Substitutions in a minibinder against a Nitrobacteraceae PIN domain protein

The target is a predicted nucleic acid-binding protein from Nitrobacteraceae that contains a PIN domain.

Target sequence: MIVLDASMAISWLLNEPGFSASELNEVLATNRVTVPAHWPVEIGNALLMAVRRKRIDPGRLAQISAELARLDVAIEPPIEMDELFALIEFSENQGLTLYDAAYVHLSMTSHSTLATLDEAMRQAATRLRISILPI

Starting binder sequence: QRVIIPFQELYPLIWKLYKKMYKPGFTEEEKEEARKVINEIYEEIADSDDPDNVSIKRSTFERLLSLLNQ

Predicted starting complex, target first:
Amino acid sequence: MIVLDASMAISWLLNEPGFSASELNEVLATNRVTVPAHWPVEIGNALLMAVRRKRIDPGRLAQISAELARLDVAIEPPIEMDELFALIEFSENQGLTLYDAAYVHLSMTSHSTLATLDEAMRQAATRLRISILPI
Amino acid sequence: QRVIIPFQELYPLIWKLYKKMYKPGFTEEEKEEARKVINEIYEEIADSDDPDNVSIKRSTFERLLSLLNQ
């Protein structure tokens, strides 16, 4: 299983300048993807901003929709209220936003590699002995 | 004295303590102790050479269990 950060997924989907897709492509060929419940909204917001800032043509959204469907992403259930304050404590402990901490926590509980370019998430994952991508 | 525990068993205990910190009857002094214990455990995780297991001080593990069982 791979936990895929929304910002890295966007870099991959949009083939952003400087993004090397080779390692992620290799892993995605043989691994399922799991993500926190807020992932679709993060993806949606990033795509909306990309269209508004003219980084992509609106006509490309149909192609991106098909690409996302092919990933067959497993979306975790929403956080329960009895988990919220635990996630706040974990977030403060790791120096992460709540949204980013949810990725690291999911990687821990699912024993999954965390795919992210975010340095704060990568540092937290390293401290917690979570495997990260890219290496 | 050290305790060897699978990481997959240790992290759920840490998470249970995070949840317990916000239950009625858990004092601010106990929250500070819990944060100290959790930080000590994370340092042991970072220092571990074994990808599947963590070696932690028995005293640290006993403090974790004490907080969980009150």

All structures and effects on binding described here are computed predictions, not measurements.

1. The first variant puts S48A into the starting design, our initial template. The binder's Ser48 lies in a loop and hydrogen-bonds through its backbone to the target's Arg129. The predicted affinity conferred by S48A exceeds that of the template. Alanine keeps the bond, which needs no hydroxyl, and the binder's Ala46 now rests against the target's Arg127, so the loop region may settle more snugly. This variant becomes the template.

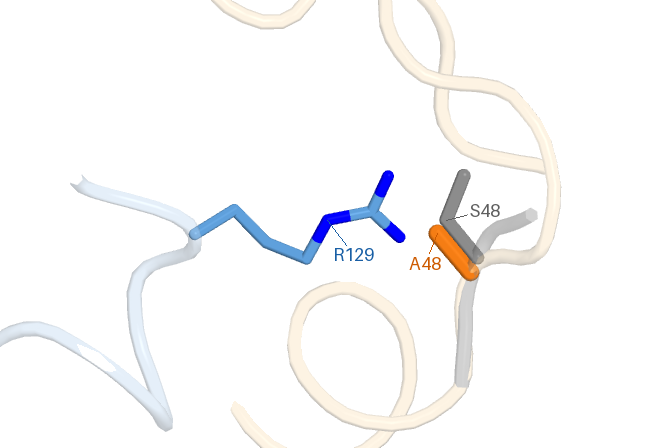
S48A beside the target's Arg129, with the old side chain in gray, the new one in orange and target residues in blue. These views use one predicted model apiece and draw its polar contacts as dashes; the text follows the consensus of the predictions, so the two can differ.

2. R35K replaces an arginine in the binder's second helix that forms a salt bridge with the target's Glu89. Under R35K, the modelled affinity moves downward. Lysine keeps the positive charge but only grazes Glu89, probably because it lacks the reach and broad hydrogen-bonding tip of arginine. Arg35 stays.

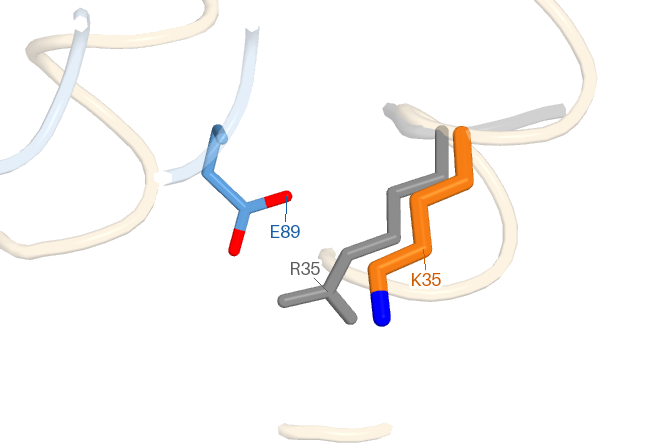
R35K with the target's Glu89.

3. Y11H changes a tyrosine in the binder's first helix that lies against the target's Phe90, His105 and Met108 and hydrogen-bonds to His105. In this model, Y11H appears to leave the binder better at binding the target. Histidine keeps Met108, trades the other partners for Leu128, and hydrogen-bonds to the Leu128 backbone. The binder's Gln8 gains a bond to the target's His111, and its Tyr42 reaches Phe90, although its Asn39 and Asp50 lose hydrogen bonds. The smaller ring plausibly lets the surfaces fit together differently. Y11H joins the template.

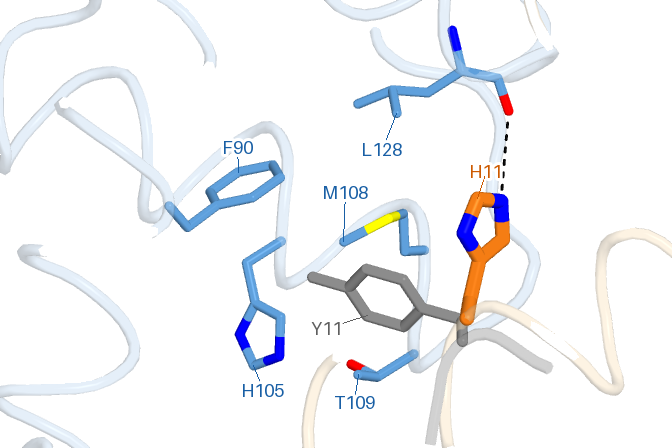
Y11H among the target's Phe90, His105, Met108 and Leu128.

4. Y22F removes the hydroxyl from a first-helix tyrosine that contacts the target's Phe85 and Glu89 and hydrogen-bonds to the latter. The predicted effect of Y22F on binding is negative. The ring still touches both residues, but the hydrogen bond is gone, suggesting that Glu89 is better served by a polar partner. The template keeps Tyr22.

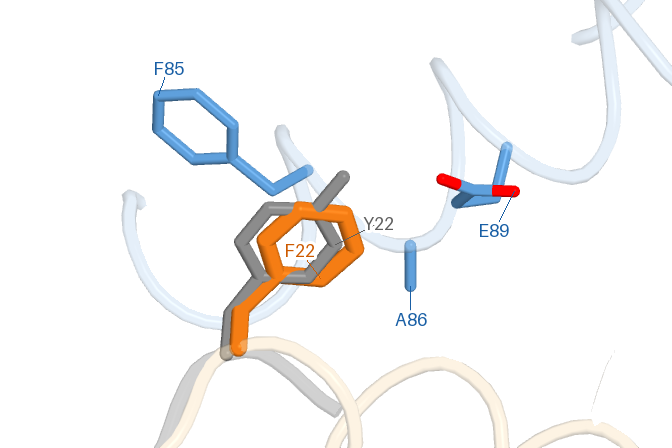
Y22F near the target's Phe85 and Glu89.

5. M21L alters the binder's neighbouring methionine, which leans on the target's Glu89. Computed affinity following M21L turns out lower. Leucine touches Glu89 too, so the local contact explains little. Farther away, the binder's Gln8 and His11 lose their hydrogen bonds to the target, perhaps because the branched side chain nudges the helix. Met21 is retained.

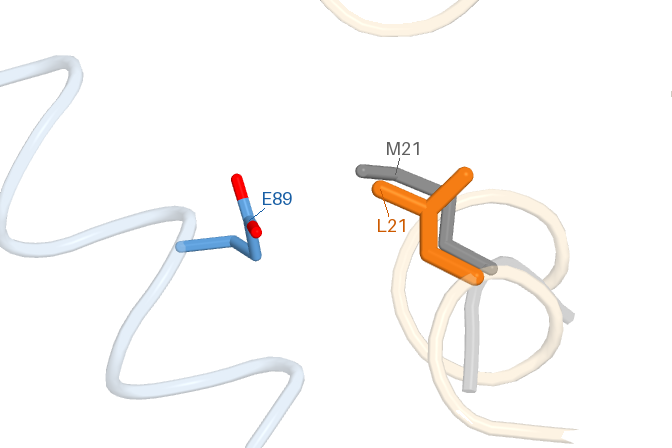
M21L against the target's Glu89.

6. Y42E puts an acid in place of a second-helix tyrosine that nestles against the target's Phe90, Asn93 and Leu128. The predicted affinity conferred by Y42E trails that of the template by a wide margin. Glutamate still touches Leu128 and hydrogen-bonds to the target's Gln94, but leaves Phe90 and Asn93, and contacts along the binder's first helix rearrange. A new hydrogen bond is probably poor payment for swapping a ring for a charge beside nonpolar residues. Tyr42 stays.

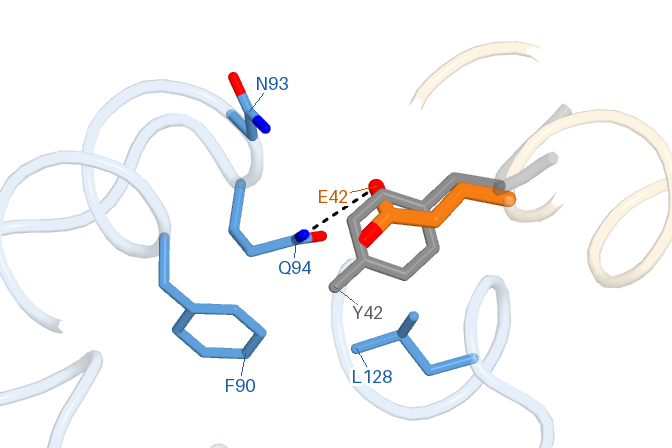
Y42E with the target's Phe90, Asn93, Gln94 and Leu128.

7. Y18H changes a first-helix tyrosine that covers the target's Ala86, Glu89 and Phe90. Under Y18H, the modelled affinity moves sharply downward. Histidine reaches Ala86 and Glu89 but not Phe90, and the binder's Tyr42 also loses touch with Phe90. This patch seems to need a larger, less polar ring, so the swap that helped at position 11 does not transfer. The template keeps Tyr18.

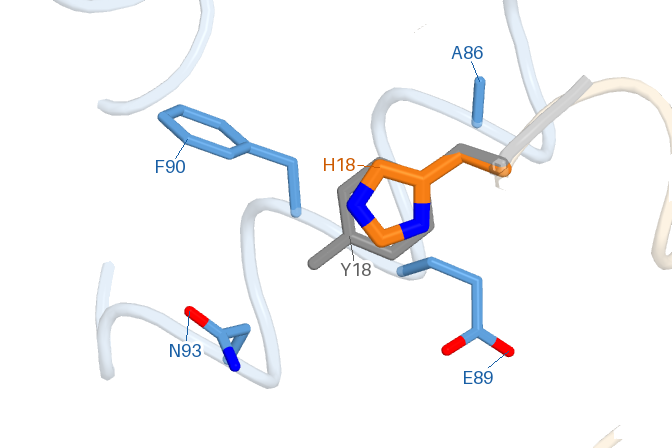
Y18H facing the target's Ala86, Glu89 and Phe90.

8. Q1G removes the side chain of the binder's first residue, which has no lasting contact with the target. In this model, Q1G appears to leave the binder no better or worse at binding. Glycine makes no lasting contact either, as suits a terminus away from the interface. The substitution is not carried forward.

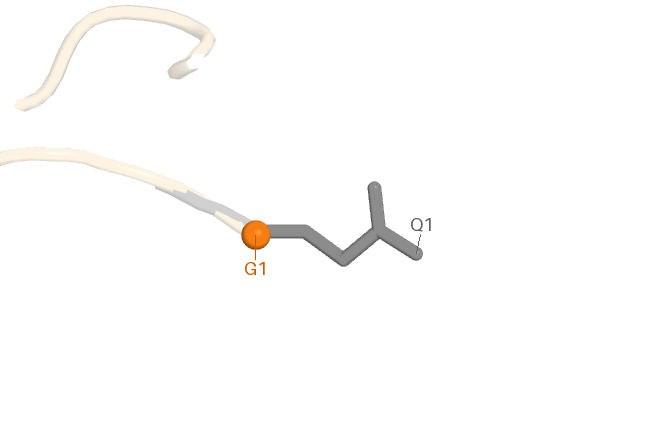
Q1G, with no target residue close enough to be drawn.

9. A48Y returns to the binder's loop, where Ala48 holds a backbone hydrogen bond to the target's Arg129. The predicted effect of A48Y on binding is strongly negative. Tyrosine loses that bond and merely brushes Arg129, while the binder's His11 parts from the target's Leu128 and its Tyr42 from Phe90. The bulky ring likely keeps the loop from approaching closely. Ala48 remains.

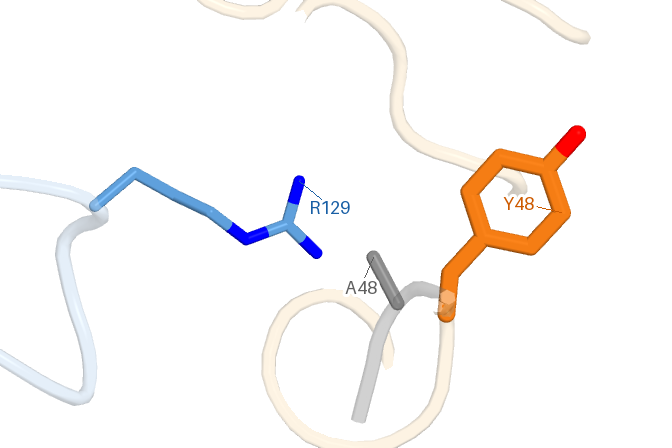
A48Y beside the target's Arg129.

10. D47E lengthens an acidic side chain at the end of the binder's second helix, in only glancing contact with the target's Arg129. Computed affinity following D47E turns out essentially unchanged. Glutamate is just as marginal, so the extra length yields no salt bridge. The binder's His11 loses its bond to the target's Leu128 backbone at no evident cost, a warning against explaining any outcome by that bond alone. The template keeps Asp47.

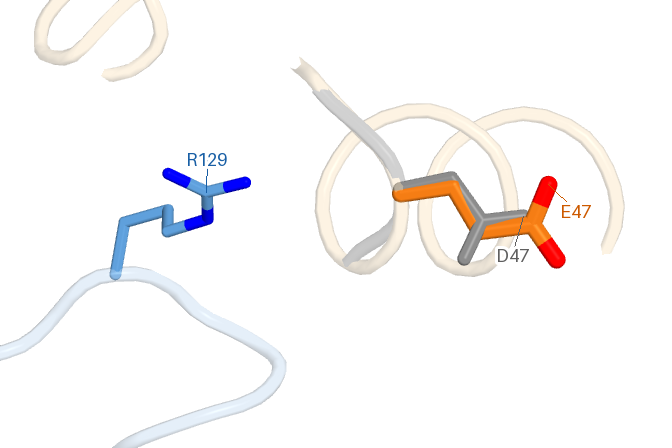
D47E near the target's Arg129.

11. W15L replaces a first-helix tryptophan that spans the target's Ala86, Leu87, Phe90 and His105 and hydrogen-bonds to Glu83. The predicted affinity conferred by W15L falls far short of the template's. The variant cannot be placed reliably on the target, so there are no new contacts to interpret. Leucine has neither the broad face nor the ring NH of tryptophan, and the binder has probably lost a central anchor. Trp15 stays.

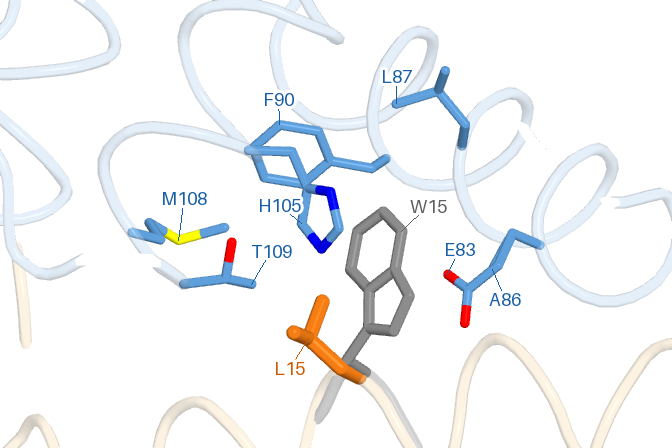
W15L, laid onto the template's pose, among the target's Glu83, Ala86, Leu87, Phe90 and His105.

12. A48S restores the original serine in a binder that now carries His11, replacing the alanine whose backbone bonds to the target's Arg129. Under A48S, the modelled affinity hardly moves. The bond persists, and the binder's Asp50 adds a backbone bond to Arg129. Alanine's earlier advantage may therefore depend on the rest of the sequence, with either small residue fitting here. The template keeps Ala48.

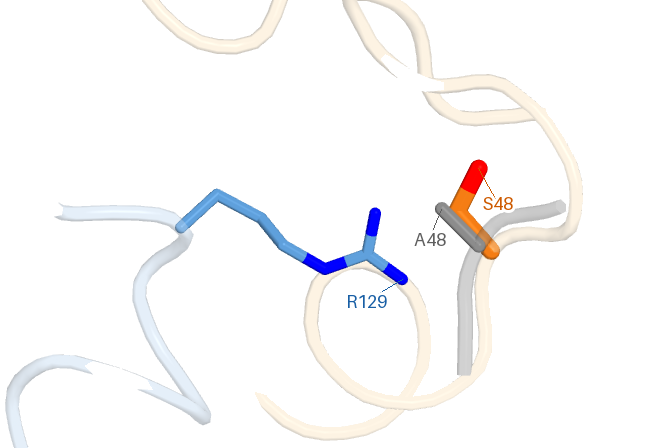
A48S beside the target's Arg129.

13. F7I changes a phenylalanine early in the binder's first helix, which in the current template rests against the target's Arg129. In this model, F7I appears to leave the binder better at binding. Isoleucine touches the same residue, and the only other difference is that the binder's Lys19 loses contact with the target's Asp82. The contacts do not explain the gain, though a more compact side chain may fit more easily. F7I joins the template.

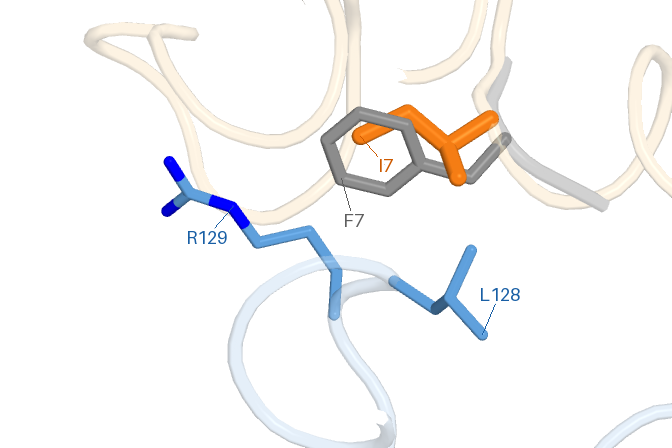
F7I near the target's Leu128 and Arg129.

14. Y18F takes the hydroxyl off the binder's Tyr18, which lies over the target's Ala86, Glu89 and Phe90. The predicted effect of Y18F on binding is neutral. Phenylalanine keeps these partners and also touches the target's Asn93. The ring appears to do the work here, unlike at position 22, where the hydroxyl has a hydrogen-bonding partner. Tyr18 stays.

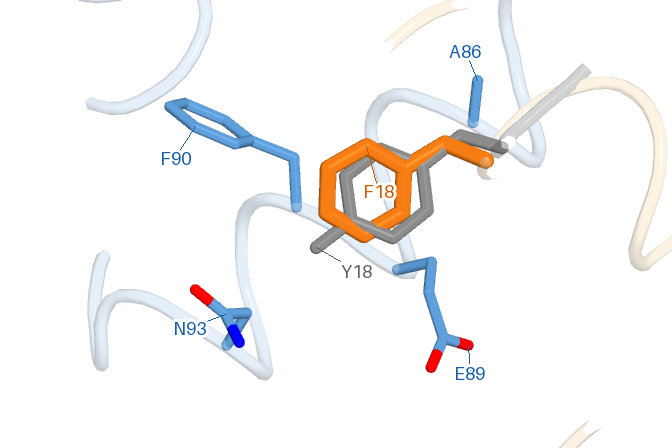
Y18F with the target's Ala86, Glu89, Phe90 and Asn93.

15. I45G strips the side chain from a second-helix isoleucine that presses against the target's Leu128 and bonds through its backbone to Arg129. Computed affinity following I45G turns out much lower. The backbone bond survives, but the Leu128 contact goes, and the binder's His11 and Tyr42 also lose packing. New hydrogen bonds elsewhere do not compensate. Isoleucine probably supports a nonpolar cluster around Leu128, and glycine may loosen the helix as well. Ile45 is retained.

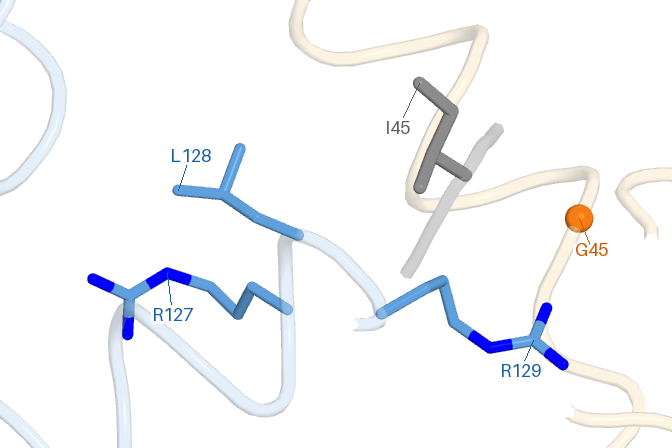
I45G beside the target's Arg127, Leu128 and Arg129.

16. Y18E tests an acid in place of the binder's ring over the target's Ala86, Glu89 and Phe90. The predicted affinity conferred by Y18E trails far behind the template's. Glutamate touches the same residues and even hydrogen-bonds to the target's Asn93, but the binder's Trp15 and Tyr42 both lose Phe90, and Trp15 loses its bond to Glu83. A negative charge likely sits badly between a nonpolar patch and the acidic Glu89. The template is unchanged.

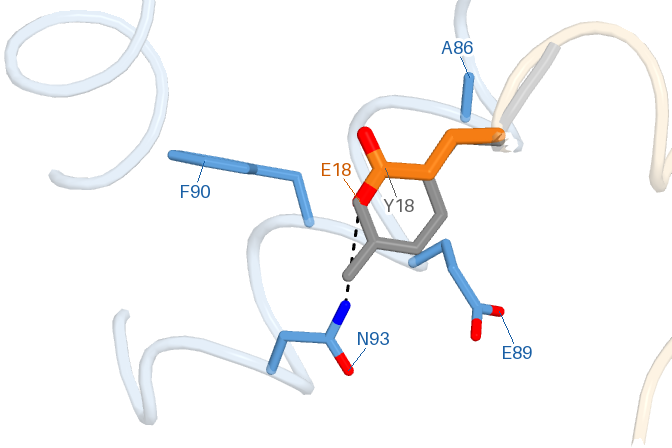
Y18E with the target's Ala86, Glu89, Phe90 and Asn93.

17. N39Q extends an amide in the binder's second helix that only just reaches the target's Asn93. Under N39Q, the modelled affinity stays about where it was. Glutamine does form a hydrogen bond to Asn93, but such a bond may gain little over bonding to water. Asn39 stays.

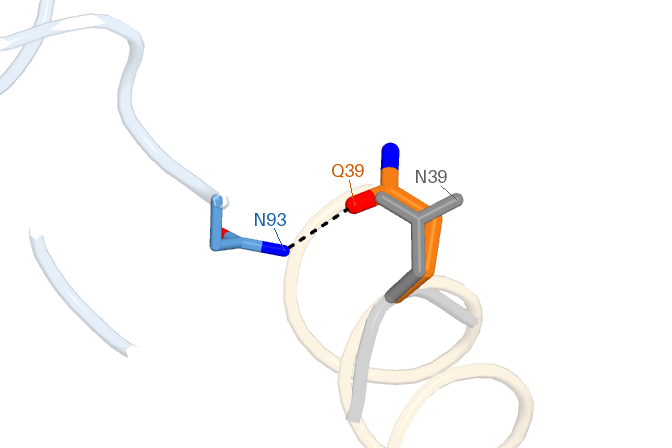
N39Q facing the target's Asn93.

18. Y18H is tried again, now with Ile7 in the binder and Tyr18 still covering the target's Ala86, Glu89 and Phe90. In this model, Y18H appears to leave the binder much worse at binding. Histidine again misses Phe90, this time without contacts being lost elsewhere, which strengthens the inference that the small, polar ring itself is the problem. The template keeps Tyr18.

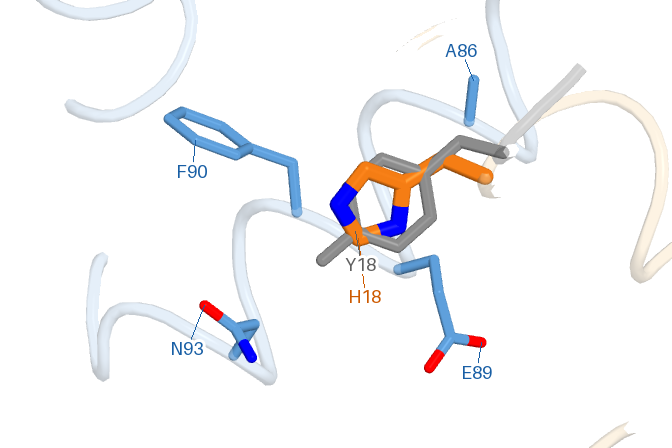
Y18H in the Ile7 template, facing the target's Ala86, Glu89 and Phe90.

19. K19Q removes the charge from a first-helix lysine that lies along the target's Glu83 and forms a salt bridge with it. The predicted effect of K19Q on binding is neutral. Glutamine hydrogen-bonds to Glu83 instead, so a polar partner seems sufficient. The template keeps Lys19.

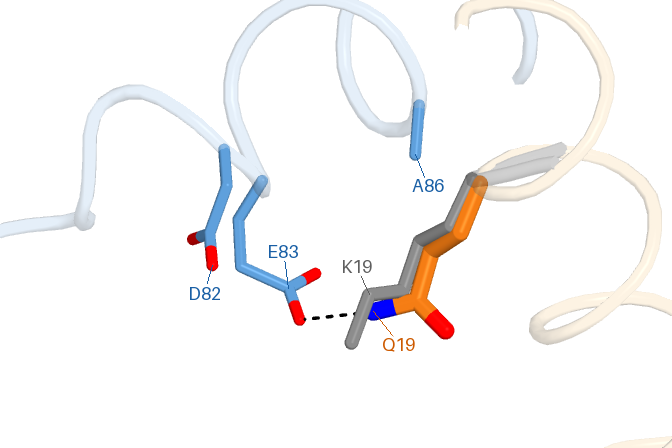
K19Q near the target's Asp82, Glu83 and Ala86.

The best design is variant 13, which carries S48A, Y11H and F7I. It has a confidently modelled interface and is predicted to bind far better than the starting design.

Final binder sequence: QRVIIPIQELHPLIWKLYKKMYKPGFTEEEKEEARKVINEIYEEIADADDPDNVSIKRSTFERLLSLLNQ

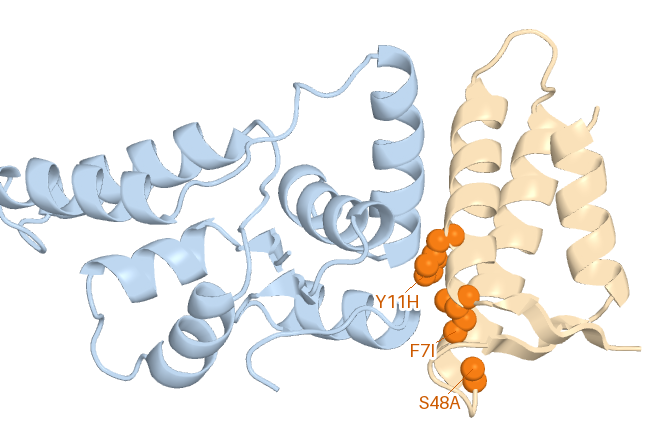
The final complex, with the target in pale blue, the binder in pale orange and the side chains changed by F7I, Y11H and S48A as orange spheres.

The predictions favor a binder that covers the target's Ala86, Leu87, Phe90 and Leu128 with large, mostly nonpolar side chains: tryptophan at binder position 15, tyrosine or phenylalanine at 18, tyrosine at 42 and isoleucine at 45. Around the target's Glu89, they favor the binder's Arg35 for its salt bridge, Tyr22 for its hydroxyl, and Met21 over leucine. Near the target's Met108, Leu128 and Arg129, they prefer compact residues, with histidine at binder position 11, isoleucine at 7, and alanine or serine at 48, where the backbone bonds to Arg129. Binder positions 1, 19, 39 and 47 tolerate the substitutions tried. The changes to avoid, by these predictions, are shrinking Trp15 or Ile45, placing histidine at 18 or an acid at 18 or 42, and crowding position 48 with a bulky ring. Extra hydrogen bonds do not make up for lost nonpolar packing in any of these models.